Researcher: The target is RsbR, a positive regulator of sigma-B from Bacillales: MKSVVLQHLKDNKSLYIEEWRKSLEQHEFTKQGSTFSSKDMQQEMKDEFISVVFQSIELSIEENRDAMHRFANRLIYNGWAFSEFIRSLQALRRVVLHDVSANFTKEEFVDVSVVFEDWLDEQITRLAEEFSKIQDEVMTMQKTAMKELSAPLIPVFDKISVMPIVGTIDTKRAAQIMENLLEGIIEHRAQVVLIDITGVPVVDTMVAHHIIKASEAVRLVGAECLLVGIRPEIAQTIVNLGIDLDAITTKSTLKKGIEAALELTNRTIETNEQMQSNGGLKR

The starting design is a 93-residue minibinder: SRERRRRRRFLREIQRQIREEGEDGAELMVFAMVYVLPPGSPEEYSEALDRDELRRLRRVVERARRSGLSESPRVQRRLEEFIEALDEALARR

The predicted pose of the binder on its target:
Amino acid sequence: MKSVVLQHLKDNKSLYIEEWRKSLEQHEFTKQGSTFSSKDMQQEMKDEFISVVFQSIELSIEENRDAMHRFANRLIYNGWAFSEFIRSLQALRRVVLHDVSANFTKEEFVDVSVVFEDWLDEQITRLAEEFSKIQDEVMTMQKTAMKELSAPLIPVFDKISVMPIVGTIDTKRAAQIMENLLEGIIEHRAQVVLIDITGVPVVDTMVAHHIIKASEAVRLVGAECLLVGIRPEIAQTIVNLGIDLDAITTKSTLKKGIEAALELTNRTIETNEQMQSNGGLKR
Amino acid sequence: SRERRRRRRFLREIQRQIREEGEDGAELMVFAMVYVLPPGSPEEYSEALDRDELRRLRRVVERARRSGLSESPRVQRRLEEFIEALDEALARR
Repeated sequence: MKSVVLQHLKDNKSLYIEEWRKSLEQHEFTKQGSTFSSKDMQQEMKDEFISVVFQSIELSIEENRDAMHRFANRLIYNGWAFSEFIRSLQALRRVVLHDVSANFTKEEFVDVSVVFEDWLDEQITRLAEEFSKIQDEVMTMQKTAMKELSAPLIPVFDKISVMPIVGTIDTKRAAQIMENLLEGIIEHRAQVVLIDITGVPVVDTMVAHHIIKASEAVRLVGAECLLVGIRPEIAQTIVNLGIDLDAITTKSTLKKGIEAALELTNRTIETNEQMQSNGGLKR
Repeated sequence: SRERRRRRRFLREIQRQIREEGEDGAELMVFAMVYVLPPGSPEEYSEALDRDELRRLRRVVERARRSGLSESPRVQRRLEEFIEALDEALARR
């Protein structure tokens, strides 16, 4: 039954599309809710959608999902309303059911209609799933961009603060980093500041220069500054470019930086088992 | 005062950066100073800096003001007051 019904839909595709277009033209002028500027663009998007829907008959599940993903992506980035495509499918439903009533027996009609409706429901569900995935991706990208603009100074221990930097450092961002550093040092009464560049993808001479100037400002307000999170590829770039970091204490990891910061503030990290055995090192 | 000592340390560092990197190289340190400290008096600047140093510093502060790197009204106001104080210090020479 399913393969017979789907083959019938495929064989009559051109007829259905022609009747579907006629149906849309009759209704589109009475609905003034389109968010797009032109009638031709609306129809082009609807034609593309219906083409993807019919392609599902010949495509694997994975291929159909990929085609729906590409279409949903265009919907979202062009600002097209999802509800318009549901209305397009409703128009297609009416055209197909009229044809089914004419070409199958009365005894077959219910079973044939169920197969058709299940197929149509599958296409609606797949579009909705792909639409939702892309909306989630856009939201995640927006959160990541907002996080990169924020470089807070975070108190991790008394007198010790960390500034995690994620993303690139241009001149405008370097000024914001400087302001956040100095504000945080005053607010948290920091004696040691760790600048963590683990999340900085590229360190060129300009980025290194900005970091050095930040460390100099930190020292001028009476705090110590350490640079941490220097990944091996960044370390190689520093050497290859001849970047001089002698003016700033560096540690390869945040863990090593915190250990150094604790020593600078006359503190250690201890476990309960270690407290009775660390004679002269506790203070 | 504590502010006066800290301002003098910033001024020495700014002058070092101007000498080593040129006037373009000191803009971020000017922003750091005006964020942390209010402007000093013209007398304070005349005591800390000679005429050529005052002129160079004035150029760096004007560049920082025009750069748009900080949109904070507080920072912009402090940069303007700084320029006024430097202009007065230069006029007294």

Where do they meet?

Modeller: On a helical surface of the target. Binder helix 1 sets Phe10 against target Leu220 and Val221, while its Arg16 and Glu21 form salt bridges with target Glu216 and Lys213. Helix 2 lies across target Ala175, Met178, Leu182 and Ala217, and a binder loop reaches target Lys172 and Glu179. These structures and every change in binding are computed, with no measurement to confirm them.

Researcher: What do Phe10Gln and Glu13Ser do in binder helix 1?

Modeller: Predicted affinity is lower. Phe10 covers target Leu220 and Val221 in the parent sequence, and Glu13 touches Leu220 near the like-charged target Glu216. The candidate cannot be placed reliably, but losing hydrophobic cover may outweigh any relief from repulsion.

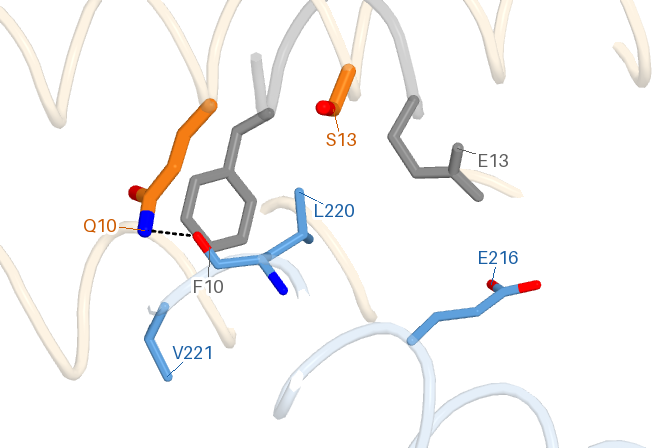
Phe10Gln and Glu13Ser, with old side chains gray, new ones orange, and target Glu216, Leu220 and Val221 blue. The close-ups each come from a single predicted structure, whose polar contacts are dashed; the text goes by what most predictions agree on, which may be fewer bonds.

Researcher: And Arg9Trp and Glu13Tyr, with Glu71Asp in the loop?

Modeller: A predicted loss. Binder Arg9 and Glu13 originally rest on target Leu220, and Glu71 pairs with target Lys172. The new arrangement is uncertain; the rings could crowd Leu220, or the shorter aspartate could miss the lysine.

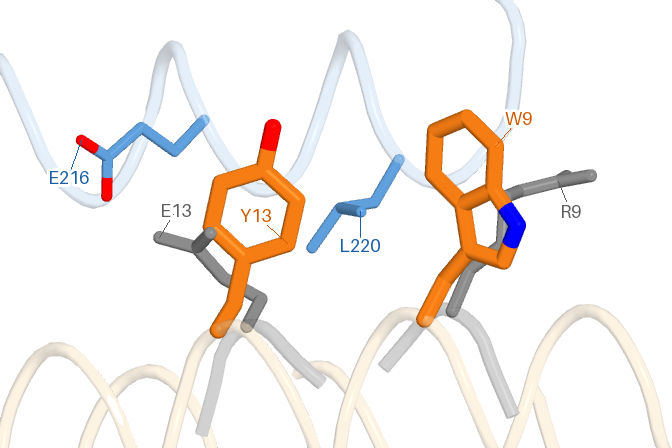
Glu13Tyr and Arg9Trp beside target Glu216 and Leu220.

Researcher: How about Phe10Arg, with Val75Leu in helix 5?

Modeller: This candidate has lower predicted affinity and no dependable binding geometry. Binder Val75 only grazes target Glu179 to begin with, so the likelier cause is a charge replacing Phe10 against nonpolar side chains.

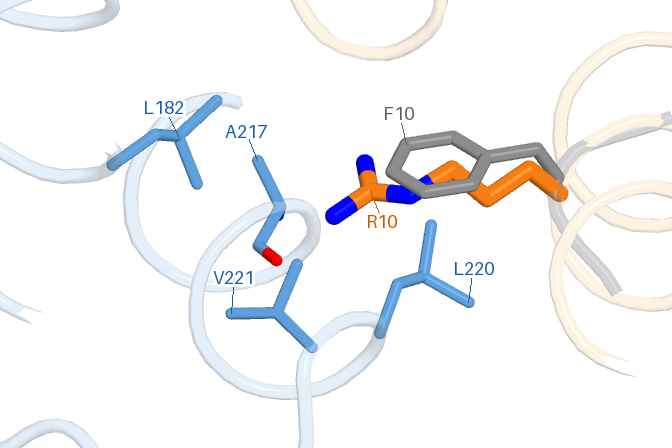
Phe10Arg overlaid on the parent pose, with target Leu182, Ala217, Leu220 and Val221.

Researcher: What about Phe10Met, with Leu28Phe in helix 2?

Modeller: Predicted affinity falls. Binder Leu28 normally fits against target Ala174, Ala175 and His210. Both replacements stay hydrophobic, which suggests shape matters too, although their contacts cannot be trusted.

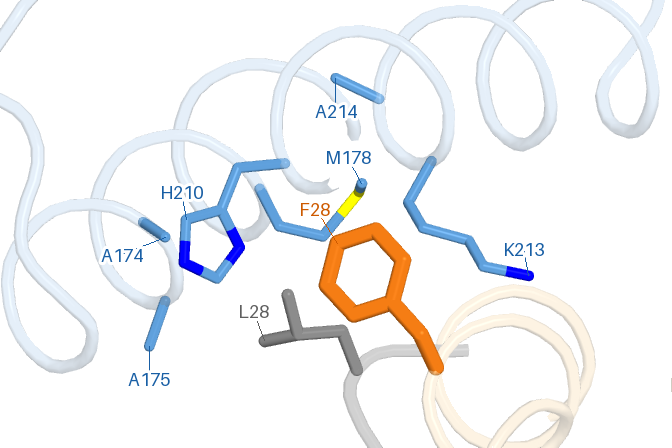
Leu28Phe among target Ala174, Ala175, Met178 and His210.

Researcher: And Met29Tyr in helix 2, plus Leu69Phe in the loop?

Modeller: Together they give a predicted loss. In the parent sequence, Met29 lies on target Glu216 and Ala217, and Leu69 on target Thr171 and Lys172. Rigid rings may fit poorly there, but no reliable complex is available to show it.

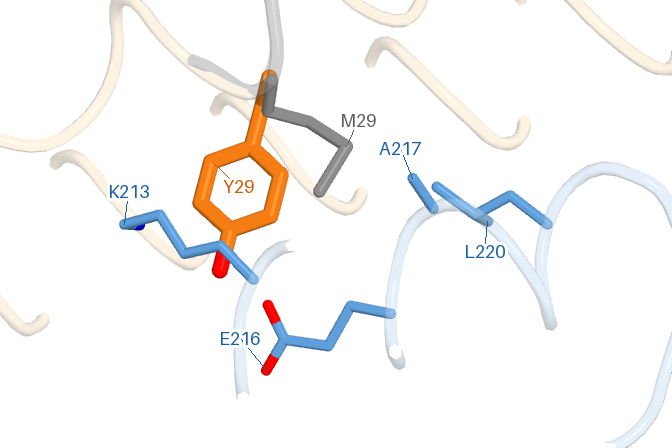
Met29Tyr overlaid on the parent pose, near target Lys213, Glu216 and Ala217.

Researcher: What happens with Ala26Gly, Glu71Met and Val75Phe?

Modeller: Affinity is predicted to be lower, and the binder's placement is unclear. Methionine cannot keep Glu71's salt bridge to target Lys172. Binder Ala26 and Val75 only brush target Lys213 and Glu179, respectively, though glycine might loosen helix 2.

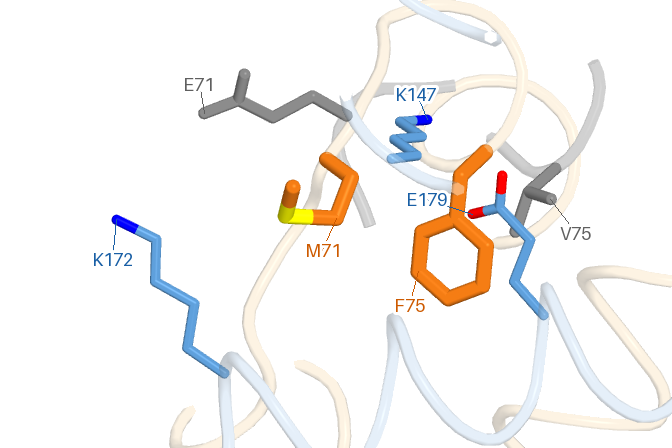
Glu71Met and Val75Phe with target Lys147, Lys172 and Glu179.

Researcher: And Arg6Lys, Met29Gln and Leu69Lys?

Modeller: The prediction is a loss, so the starting design remains the parent sequence. Its Arg6, in helix 1, leans on target Val221. The new contacts are unresolved, but making Met29 and Leu69 polar plausibly weakens their packing on target Ala217 and Thr171.

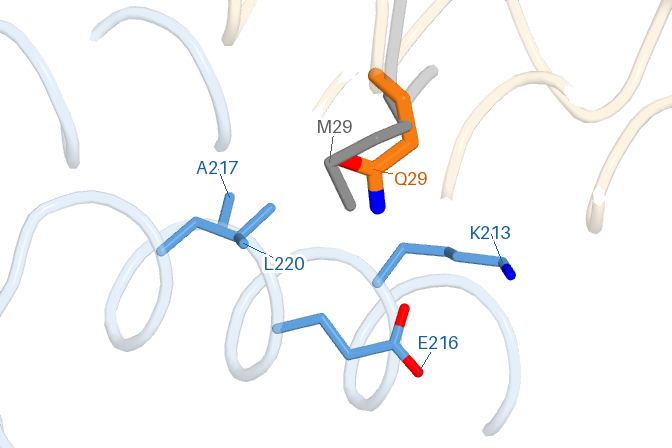
Met29Gln beside target Lys213, Glu216, Ala217 and Leu220.

Researcher: What about Tyr35Val in helix 2, with Arg51Ala in helix 4?

Modeller: A large predicted gain, and both mutations enter the parent sequence. Val35 keeps tyrosine's packing on target Glu179 and Leu182 but gives up its contact and hydrogen bond with Glu183, which now forms a salt bridge with binder Arg74. Binder Leu28 and Phe31 gain contact with target Met178 and Ala175, while Met29 and Leu69 lose target Glu216 and Thr171. The smaller side chain may let its neighbours settle closer. Position 51 has no lasting target contact either way, but its contribution cannot be separated.

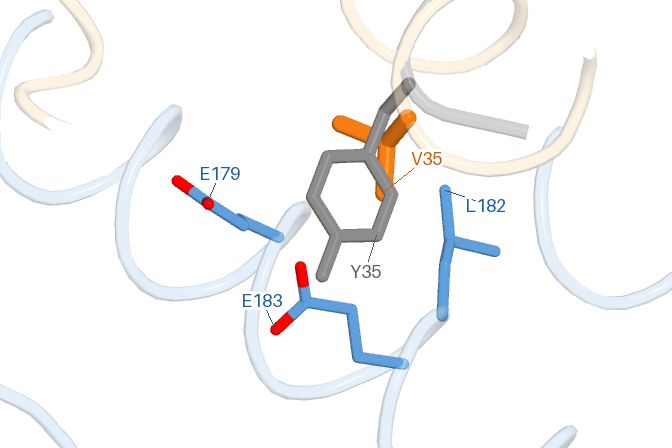
Tyr35Val facing target Glu179, Leu182 and Glu183.

Researcher: And Phe31Ile in helix 2, with Ser72Arg in the loop?

Modeller: Predicted affinity is higher, and both are kept. Ser72 hardly reaches target Glu179, whereas Arg72 lies against it, forms salt bridges with Glu179 and Glu183, and hydrogen-bonds to Asn180. A long, positive side chain seems well suited to this acidic patch. Binder Ile31 retains phenylalanine's contact with target Glu179 but loses Ala175.

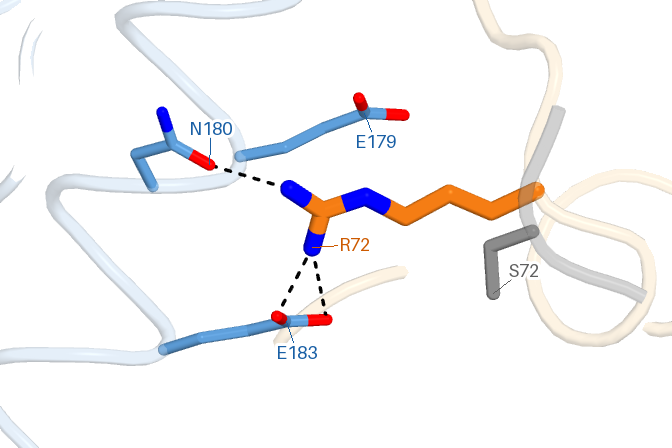
Ser72Arg with target Glu179, Asn180 and Glu183.

Researcher: How do Val35Met and Arg72Trp fare?

Modeller: Predicted affinity is much lower. Trp72 touches target Glu179 and Glu183 without arginine's salt bridges or hydrogen bond, and binder Arg74 loses its bridge too. Met35 keeps target Glu179 and trades Glu183 for Leu182. Lost charge pairing is the likelier explanation.

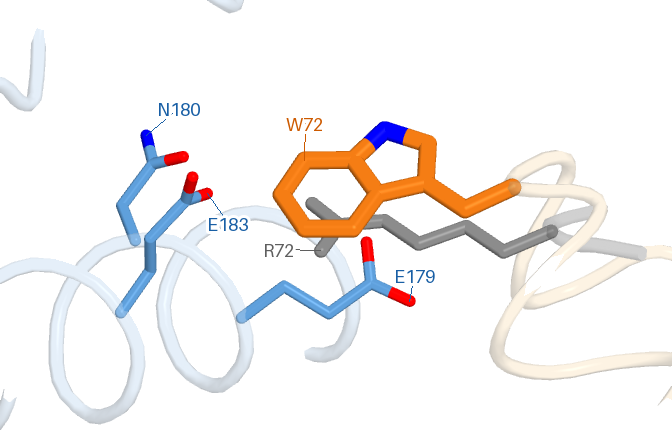
Arg72Trp beside target Glu179, Asn180 and Glu183.

Researcher: What about Glu3Arg in helix 1, with Met29Leu?

Modeller: They bring a predicted loss. Met29 spans target Lys213, Glu216 and Ala217, but leucine reaches only Lys213. Hydrogen bonds from binder Gln17 to Glu216 and from the Gly25 backbone to Lys213 also disappear. Neither residue at position 3 engages the target steadily, so methionine's flexible reach probably matters.

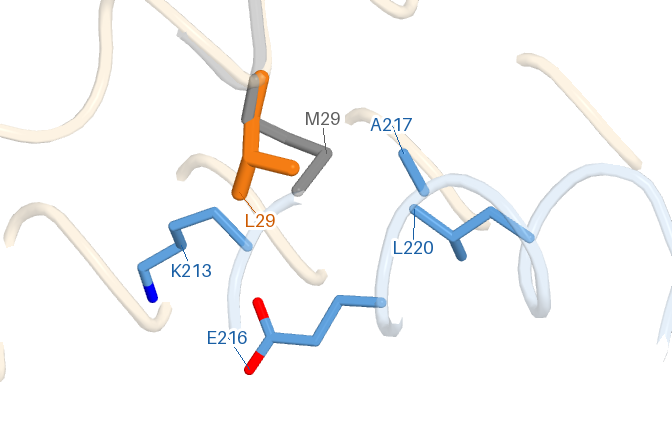
Met29Leu near target Lys213, Glu216 and Ala217.

Researcher: And Phe10Tyr, Glu21Tyr and Val75Ile?

Modeller: The predicted loss is large. Tyr10 keeps the packing on target Leu220 and Val221 and adds a hydrogen bond to Ala217's backbone, while Ile75, like valine, just skims target Glu179. Tyr21 rests on target Lys213 but forfeits glutamate's salt bridge there and its hydrogen bond to His209, which may be the main cost.

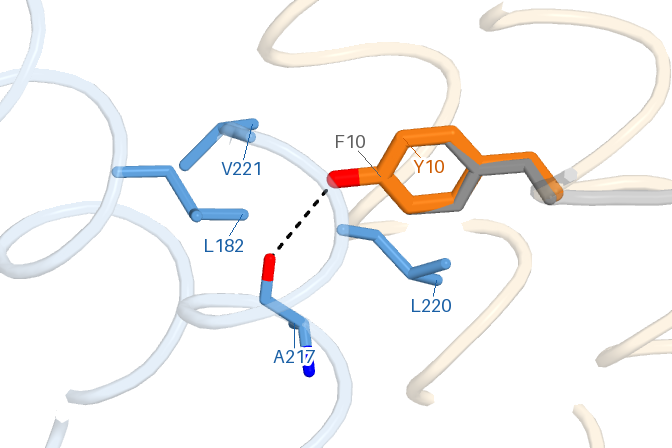
Phe10Tyr among target Leu182, Ala217, Leu220 and Val221.

Researcher: What do Arg6Leu, Ala64Ile and Arg93Ala do?

Modeller: They raise predicted affinity and join the parent sequence. Arg6 contacts target Val221 and hydrogen-bonds to its backbone, whereas Leu6 only brushes Leu220 and Val221. Binder positions 64, in helix 4, and 93, at the chain's end, make no stable target contact before or after. Elsewhere, binder Gly68 gains a backbone hydrogen bond to target Lys172, and Leu69 meets target Ala175. The mutated residues' own contacts do not explain the gain.

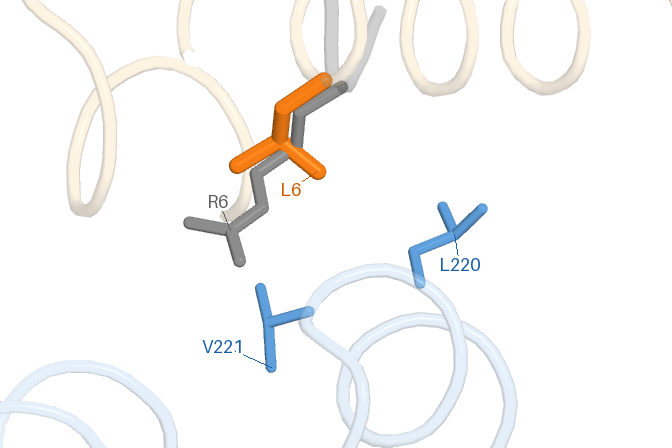
Arg6Leu beside target Leu220 and Val221.

Researcher: And Arg9Ile, Phe10Glu and Glu21Arg?

Modeller: Predicted affinity drops sharply, with no trustworthy placement. Binder Arg9 has little contact with target Leu220 to lose. More likely, Glu10 puts a charge against that hydrophobic patch, and Arg21 turns attraction to target Lys213 into repulsion.

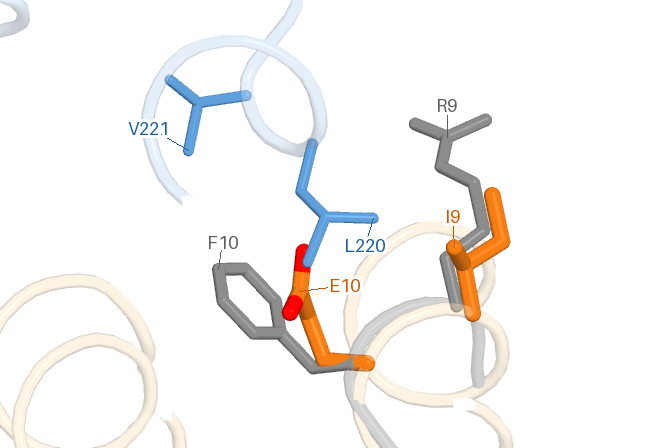
Phe10Glu and Arg9Ile overlaid on the parent pose, with target Leu220 and Val221.

Researcher: Which design comes out best overall?

Modeller: The one carrying Arg6Leu, Phe31Ile, Tyr35Val, Arg51Ala, Ala64Ile, Ser72Arg and Arg93Ala. Its interface is confidently modelled, and its predicted affinity is far higher than the starting design's. Its sequence is: SRERRLRRRFLREIQRQIREEGEDGAELMVIAMVVVLPPGSPEEYSEALDADELRRLRRVVERIRRSGLSERPRVQRRLEEFIEALDEALARA

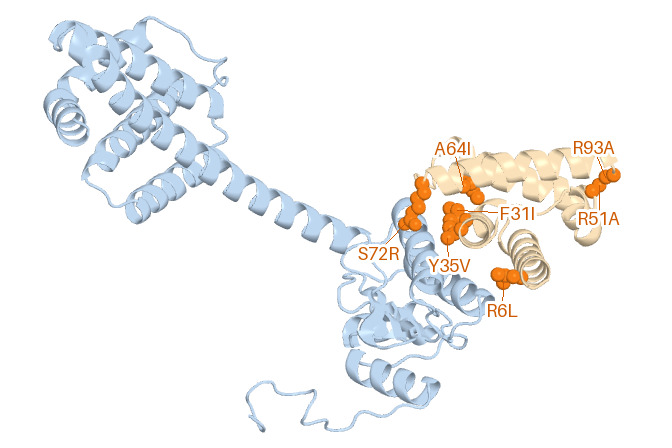
The final complex, with the target pale blue, the binder pale orange and side chains that differ from the start as orange spheres.

Researcher: What does this target want from a binder?

Modeller: Mutations always come in groups here, so each preference is an inference. The predictions favor a hydrophobic centre: binder Phe10 on target Leu220 and Val221, Leu28 on target Ala174 and Ala175, flexible Met29 over target Ala217, and compact Val35 and Val36 by target Leu182.

Around it, they favor complementary charges: binder Arg72 and Arg74 at the target's Glu179 and Glu183 patch, and binder Arg16, Glu21 and Glu71 opposite target Glu216, Lys213 and Lys172, respectively. They disfavor replacing Phe10 or Met29, even conservatively, putting aromatic bulk at binder positions 28, 35 or 69, and removing or reversing the charges that pair with the target.